# Changing a minibinder against a horseshoe crab globin

The target is a coelomic-like globin C from Limulus polyphemus; the sequence used may be one domain of the protein.

Target sequence: MGGLLSFFWSGESPDIDIPDEGSGLTPREKQNIRKTWAIVQKNVKENGVELFIRFFDAHPDYIKLFKPLANIPRDQLRSSKRLEAHALSVMYAITSLVDSLDDVECLKELLLKTAHNHAHRGVQGEQFDHLTIIILKFLRDGLGSSFTPPVGEAWEKAFNVMNEIIKQGLKEHAVEK

The 69-residue starting minibinder: DEEEIEAVYRRNLDALLARFLAAADDGDGDGDDAETALDALLYFLSHYFDPDNPIYRSYYRRIERYVRR

Predicted starting complex, target first:
Amino acid sequence: MGGLLSFFWSGESPDIDIPDEGSGLTPREKQNIRKTWAIVQKNVKENGVELFIRFFDAHPDYIKLFKPLANIPRDQLRSSKRLEAHALSVMYAITSLVDSLDDVECLKELLLKTAHNHAHRGVQGEQFDHLTIIILKFLRDGLGSSFTPPVGEAWEKAFNVMNEIIKQGLKEHAVEK
Amino acid sequence: DEEEIEAVYRRNLDALLARFLAAADDGDGDGDDAETALDALLYFLSHYFDPDNPIYRSYYRRIERYVRR
């Protein structure tokens, strides 16, 4: 009796910590991801540019995978309109993945399409793993006190699921040729 | 399925188009912001669609007068 009444006064859904079968993410984890991504979206172009500057500083050879950017000198890269447009487009693609967290079938299809498009450019699972490390640190640095341990765990779990699907898509493309 | 994926991509394209139109209509906004949003939209179209795809053509028609002058 008291436990049931206590539950109703919590103000939280009884399902908030029950993992979704398809993704393994709980509704609380998805809330944490959406809330913190909304903060990033307030300055989406600038945050996207910073993310890619960090990525290319950590992995200088990866810029060659982005042919429109490959010949831009590093000291001109941050202000490059080509980088700004590329970064903005990618940030909206990430927003679509975040918005699809409740639709695992759609999320999987988006990720498989992403894998197939990048396989044609010679991108491998390793580049996505390295990007995840950069994104997680970018989020920690940029969100400050909002990047609590539960938030970090939610993002890490989400990226692990997404990268597993991407790697499966890259593997399927390589088998086909 | 393809219909669900296309709906997600249209939302992205609509968001980029709305960002472009807002920057262009501001009047005091940086012309670079409008140009950046337009280029991001064109990049997204080119990355996910062939030029003969109906979605590509639909969005390109809506912006083509801004792409080259």

The site is mostly helical. Its middle includes the target's Ala85, Leu88, Tyr92 and Leu110, with charged residues such as Lys45, Asp103 and Arg121 around them. However believable they look, all structures and binding effects here are computed, never measured.

Each round changes the template, the best design so far, and is compared with it. Changes are always in the binder.

## Round 1: phenylalanine in place of Leu16, serine in place of Ala40

What does a larger side chain at 16 do alongside a hydroxyl at 40?

Result: Predicted affinity falls. In the template, Leu16 lies against the target's Leu88 and Tyr92, and Ala40 against its Ala85, Leu88 and Ser89. The variant cannot be placed reliably; either bulk or polarity might disturb this largely nonpolar patch.

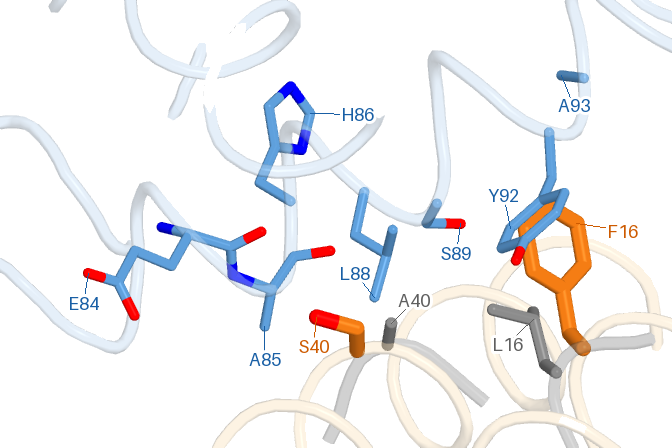
Phe16 and Ser40, overlaid on the earlier pose near target Leu88 and Tyr92, with old side chains gray, new ones orange and target residues blue. Here and below, any dashes link polar atoms that lie close in one sampled model; a bond that most other predictions lack is treated as absent in the text.

## Round 2: aspartate in place of Ala40, leucine in place of Tyr48

How does a charge at 40 fare with a smaller residue at 48?

Result: The pair underperforms in silico, and its pose is uncertain. Burying aspartate beside the target's Leu88 could be costly, but the binder also gives up Tyr48, which rests on target Lys113.

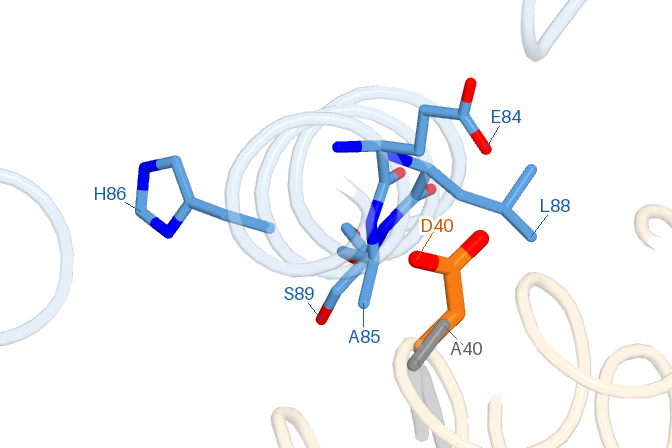
Aspartate in place of Ala40, overlaid on the earlier pose near target Ala85, Leu88 and Ser89.

## Round 3: methionine in place of Tyr48

Can a flexible chain do the ring's job?

Result: The variant ranks lower. No dependable pose emerges, and this time position 48 alone is responsible. Tyrosine's flat ring may support the target's Lys113 better than a nonaromatic chain can.

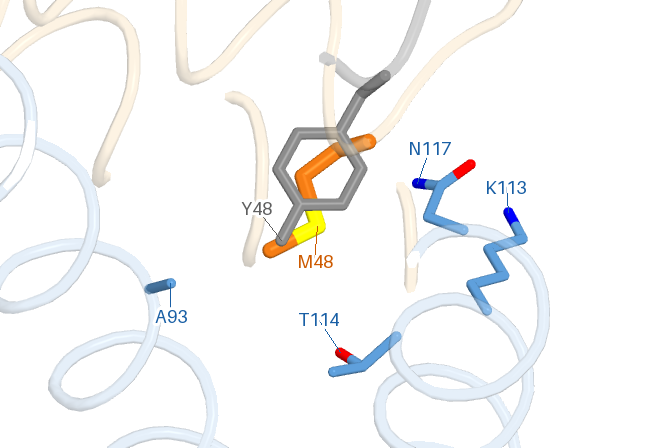
Methionine in place of Tyr48, near target Lys113 and Asn117.

## Round 4: tyrosine in place of Leu16, glutamine in place of Tyr48

What if 16 gains a ring while 48 loses one?

Result: The combination is predicted to be deleterious. Without a trustworthy pose, the new contacts are unknown. Removing Tyr48 could suffice, so crowding of the target's Leu88 and Tyr92 by Tyr16 remains conjecture.

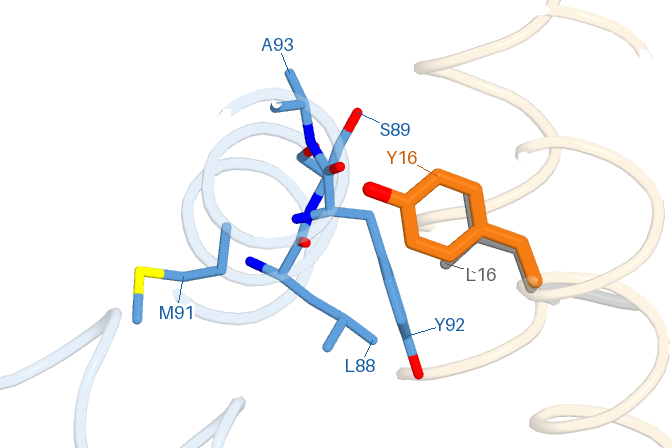
Tyrosine in place of Leu16, overlaid on the earlier pose near target Leu88 and Tyr92.

## Round 5: serine in place of Asp1

Does the binder's first residue matter?

Result: Predicted affinity rises, and Ser1 enters the template. Asp1 only grazes the target's Glu109, and serine makes no lasting contact. Removing a negative charge near that glutamate may help, though the contacts offer little explanation.

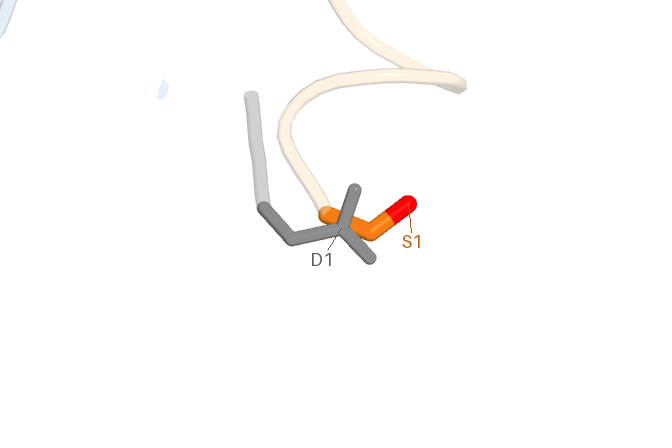
Serine in place of Asp1, with no target residue near enough to draw.

## Round 6: valine in place of Thr36

What happens when a methyl replaces a hydroxyl?

Result: The modelled interaction gets stronger, so Val36 is kept. Threonine on the binder's second helix hydrogen-bonds to the target's Glu84. Valine, similar in shape, forgoes that bond but nestles against Lys81, Glu84 and Ala85. Broader nonpolar contact seems worth more here.

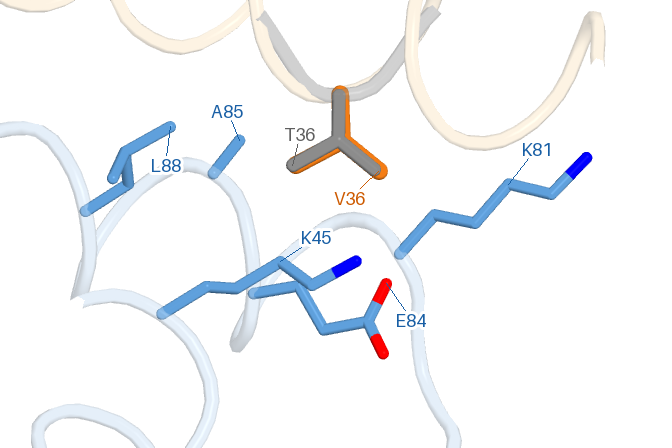
Valine in place of Thr36, beside target Lys81, Glu84 and Ala85.

## Round 7: lysine in place of Glu4, phenylalanine in place of Val36

How does a charge reversal combine with a larger hydrophobic residue?

Result: Predicted affinity falls sharply, leaving no credible pose. Glu4 sits near the target's Asp103, where lysine should be electrostatically welcome. Suspicion therefore leans toward phenylalanine overfilling valine's space, although neither change is tested alone.

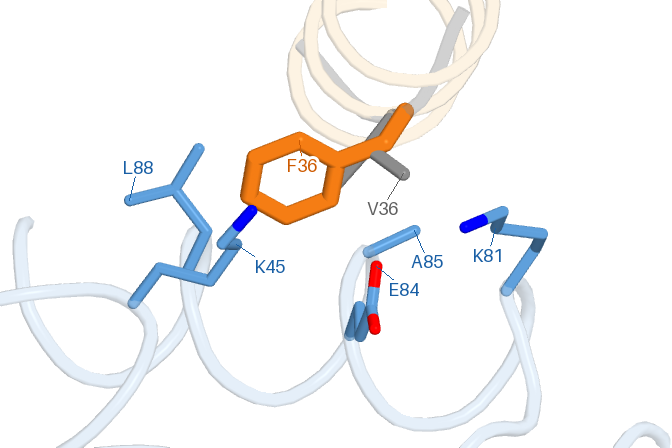
Phenylalanine in place of Val36, near target Lys81, Glu84 and Ala85.

## Round 8: leucine in place of Val8, glutamate in place of Arg19

How does the first helix respond to added length and a reversed charge?

Result: This design ranks far lower and cannot be positioned with confidence. Val8 meets the target's Ser96 and Leu110, where leucine may not fit. Glutamate could also lack the reach that lets Arg19 cover target Leu88.

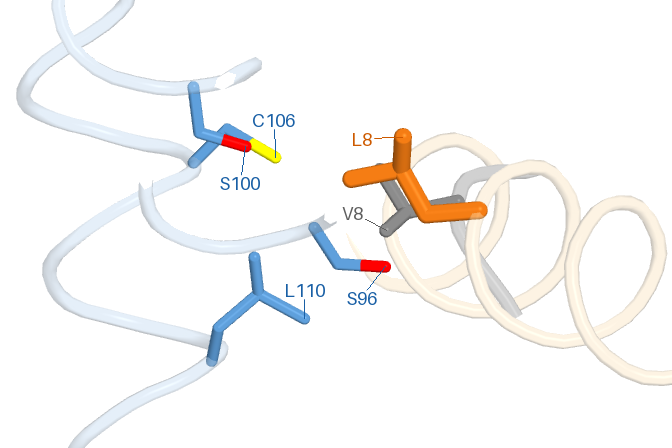
Leucine in place of Val8, near target Ser96 and Leu110.

## Round 9: valine in place of Ile5, glutamate in place of Ala37

What comes of trimming one side chain and charging another?

Result: The pair outperforms the template in silico, and both changes carry forward. Ile5 touches the target's Glu109 and Leu110; valine touches Cys106 and Glu109. Ala37 hardly reaches target Leu88, whereas glutamate forms a salt bridge with Lys45. Meanwhile, binder Asp32 and Asp33 lose their bridges to Lys81 and Lys45, and binder Arg19 gains contact with Tyr92 but nears the like-charged Lys45. Neither change can take sole credit.

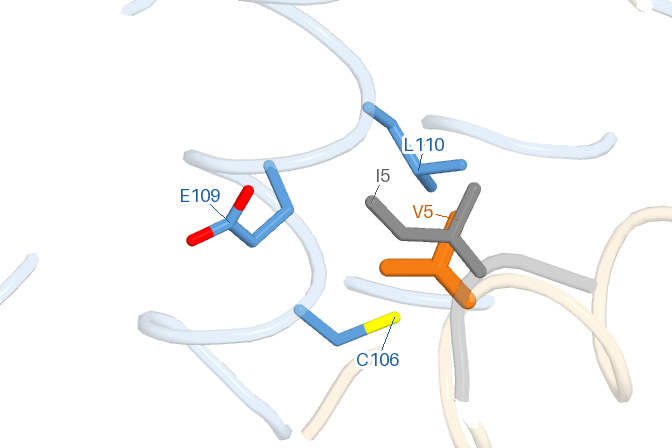
Valine in place of Ile5, near target Cys106, Glu109 and Leu110.

## Round 10: arginine in place of Glu37

Does the sign of this charge matter?

Result: The modelled interaction gets much weaker. Glutamate pairs with the target's Lys45, while arginine would bring like charges together. Repulsion is a reasonable inference, though the variant's placement is too uncertain to confirm it.

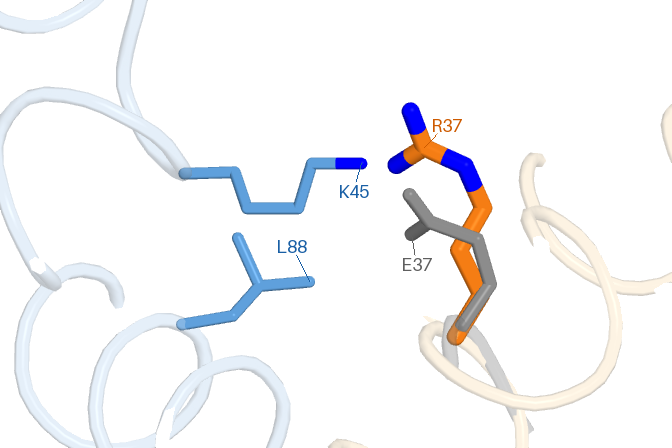
Arginine in place of Glu37, near target Lys45 and Leu88.

## Round 11: proline in place of Glu4, tyrosine in place of Arg19

What follows from neutralizing two residues that face like charges?

Result: Together they are predicted to be strongly deleterious, with no reliable pose. Any relief near the target's Asp103 and Lys45 is apparently outweighed. Proline may distort the first helix's start, or tyrosine may fail to copy arginine's fit against target Leu88 and Tyr92.

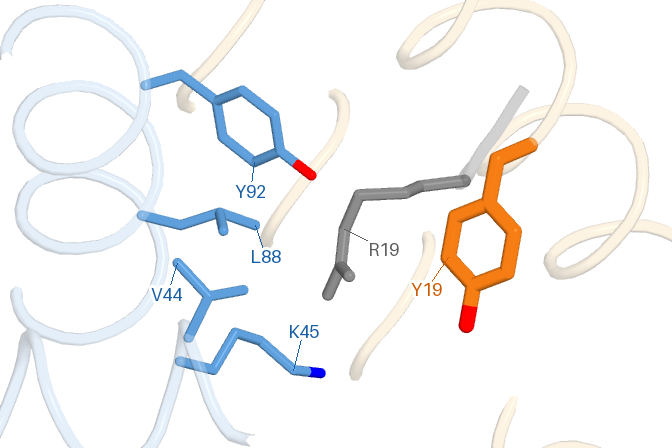
Tyrosine in place of Arg19, overlaid on the earlier pose near target Lys45, Leu88 and Tyr92.

## Round 12: arginine in place of Phe44

Can a polar side chain serve in the middle of the interface?

Result: Predicted affinity falls steeply. Phe44 presses against the target's Ser89, Tyr92 and Ala93, with a backbone hydrogen bond to Ser89. Arginine hydrogen-bonds to Ser89's side chain and backbone but loses the packing. The binder's Asn12 also lets go of target Ser96, and its Tyr48 of Lys113. Hydrogen bonds seem a poor substitute for this ring.

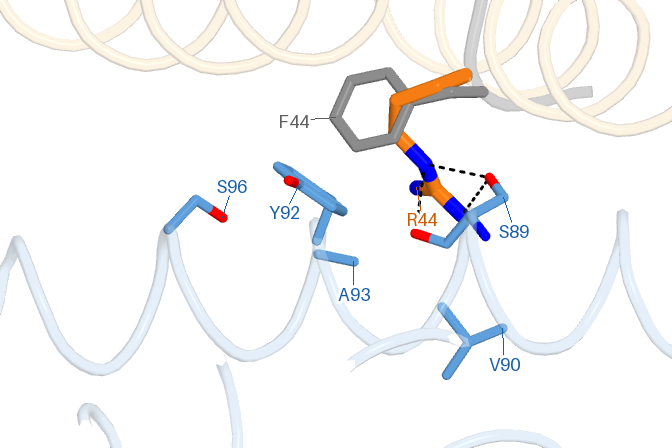
Arginine in place of Phe44, near target Ser89, Tyr92 and Ala93.

## Round 13: alanine in place of Val5, isoleucine in place of Leu16

How much do side-chain size and branching count?

Result: The variant underperforms badly in silico. Ala5 still touches the target's Cys106 and Glu109, but Ile16 keeps only Tyr92, losing Leu88. The binder's Asn12 and Ala15 stop packing against Tyr92, and its Arg11 loses a salt bridge to target Asp99. New polar contacts to Tyr92 and Lys45 do not compensate. Altered branching may shift the helix, though alanine could contribute.

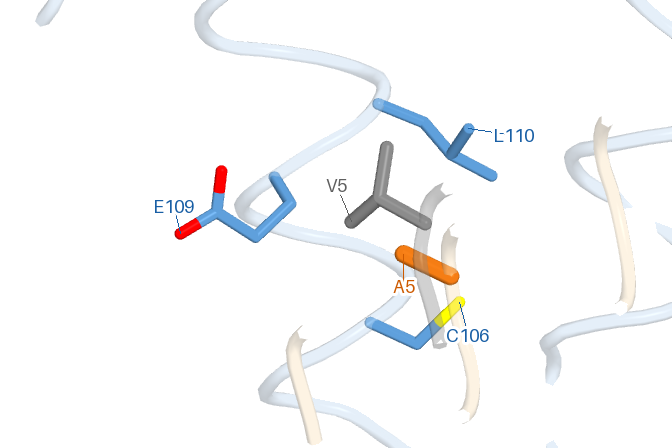
Alanine in place of Val5, near target Cys106 and Glu109.

## Round 14: lysine in place of Glu4, lysine in place of Arg11

How do lysines fare opposite the target's aspartates?

Result: The design ranks higher and becomes the template. Lys4 turns a like-charge encounter with target Asp103 into a salt bridge, while Lys11 preserves arginine's bridge to Asp99. The new bridge is the likelier contributor, though it is not isolated. This also strengthens the suspicion of Phe36 in round 7.

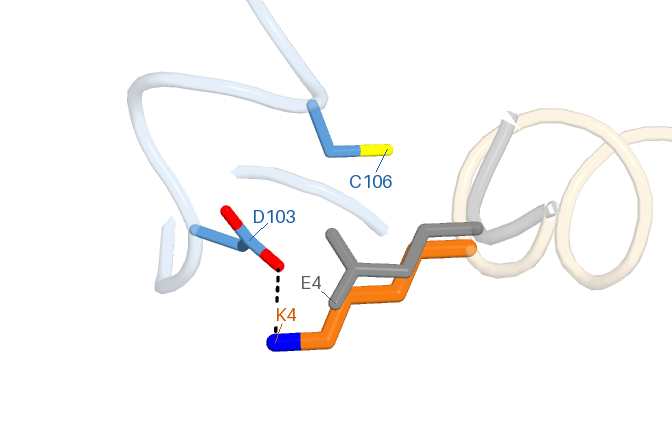
Lysine in place of Glu4, beside target Asp103 and Cys106.

## Round 15: glutamate in place of His47

What does an acid do near the end of the second helix?

Result: The change is predicted to be beneficial and is retained. Like histidine, glutamate lies against the target's Asn117 and hydrogen-bonds to it through the backbone. It adds a salt bridge to Arg121, which probably explains the gain. Contacts also shift along the first helix, where Ser1 now bonds to target Glu109.

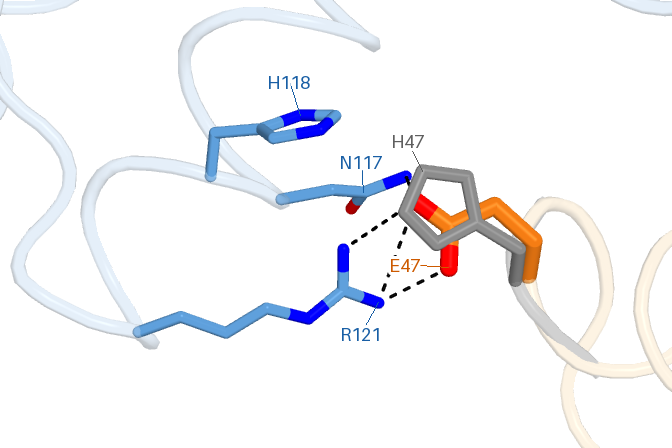
Glutamate in place of His47, near target Asn117 and Arg121.

## Round 16: leucine in place of Tyr43, glutamine in place of Arg62

What do this ring and a third-helix charge contribute?

Result: The pair is predicted to be about neutral, and the template stays. Leucine keeps tyrosine's contact with the target's Ala85 and His86 but drops the hydrogen bond to His86, suggesting that bond is dispensable. Neither residue at 62 steadily touches the target.

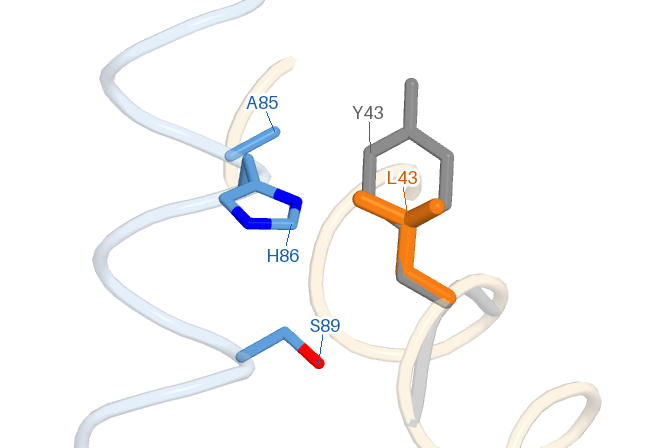
Leucine in place of Tyr43, beside target Ala85 and His86.

## What this target wants

The best design is the round 15 template, carrying Ser1, Lys4, Val5, Lys11, Val36, Glu37 and Glu47. It ranks far higher than the start, with a confidently modelled interface.

Its sequence: SEEKVEAVYRKNLDALLARFLAAADDGDGDGDDAEVELDALLYFLSEYFDPDNPIYRSYYRRIERYVRR

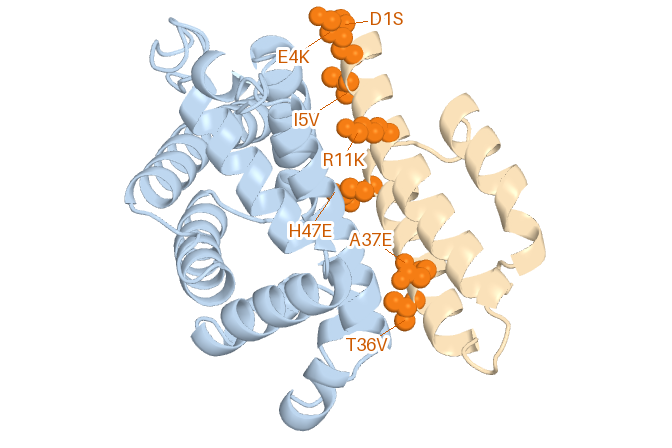
The final complex, target pale blue and binder pale orange, with side chains that differ from the start as orange spheres.

The predictions favor a closely fitted nonpolar center: binder Leu16, Ala40 and Phe44 over the target's Ala85, Leu88, Tyr92 and Ala93, with compact valines at 8 and 36 and tyrosine at 48 against target Lys113. Binder Asn12 supplies hydrogen bonds to target Ser96 and Asp99, while position 43 appears to accept tyrosine or leucine.

Around that center, they favor complementary charges: binder lysines at 4 and 11 facing Asp103 and Asp99, and glutamates at 37 and 47 facing Lys45 and Arg121.

The clearest changes to avoid are arginine at 37 or 44 and loss of the ring at 48. Extra bulk at 8 or 36, polarity at 40 and replacement of Leu16 or Arg19 also look unfavorable in the models, but that evidence comes only from paired changes.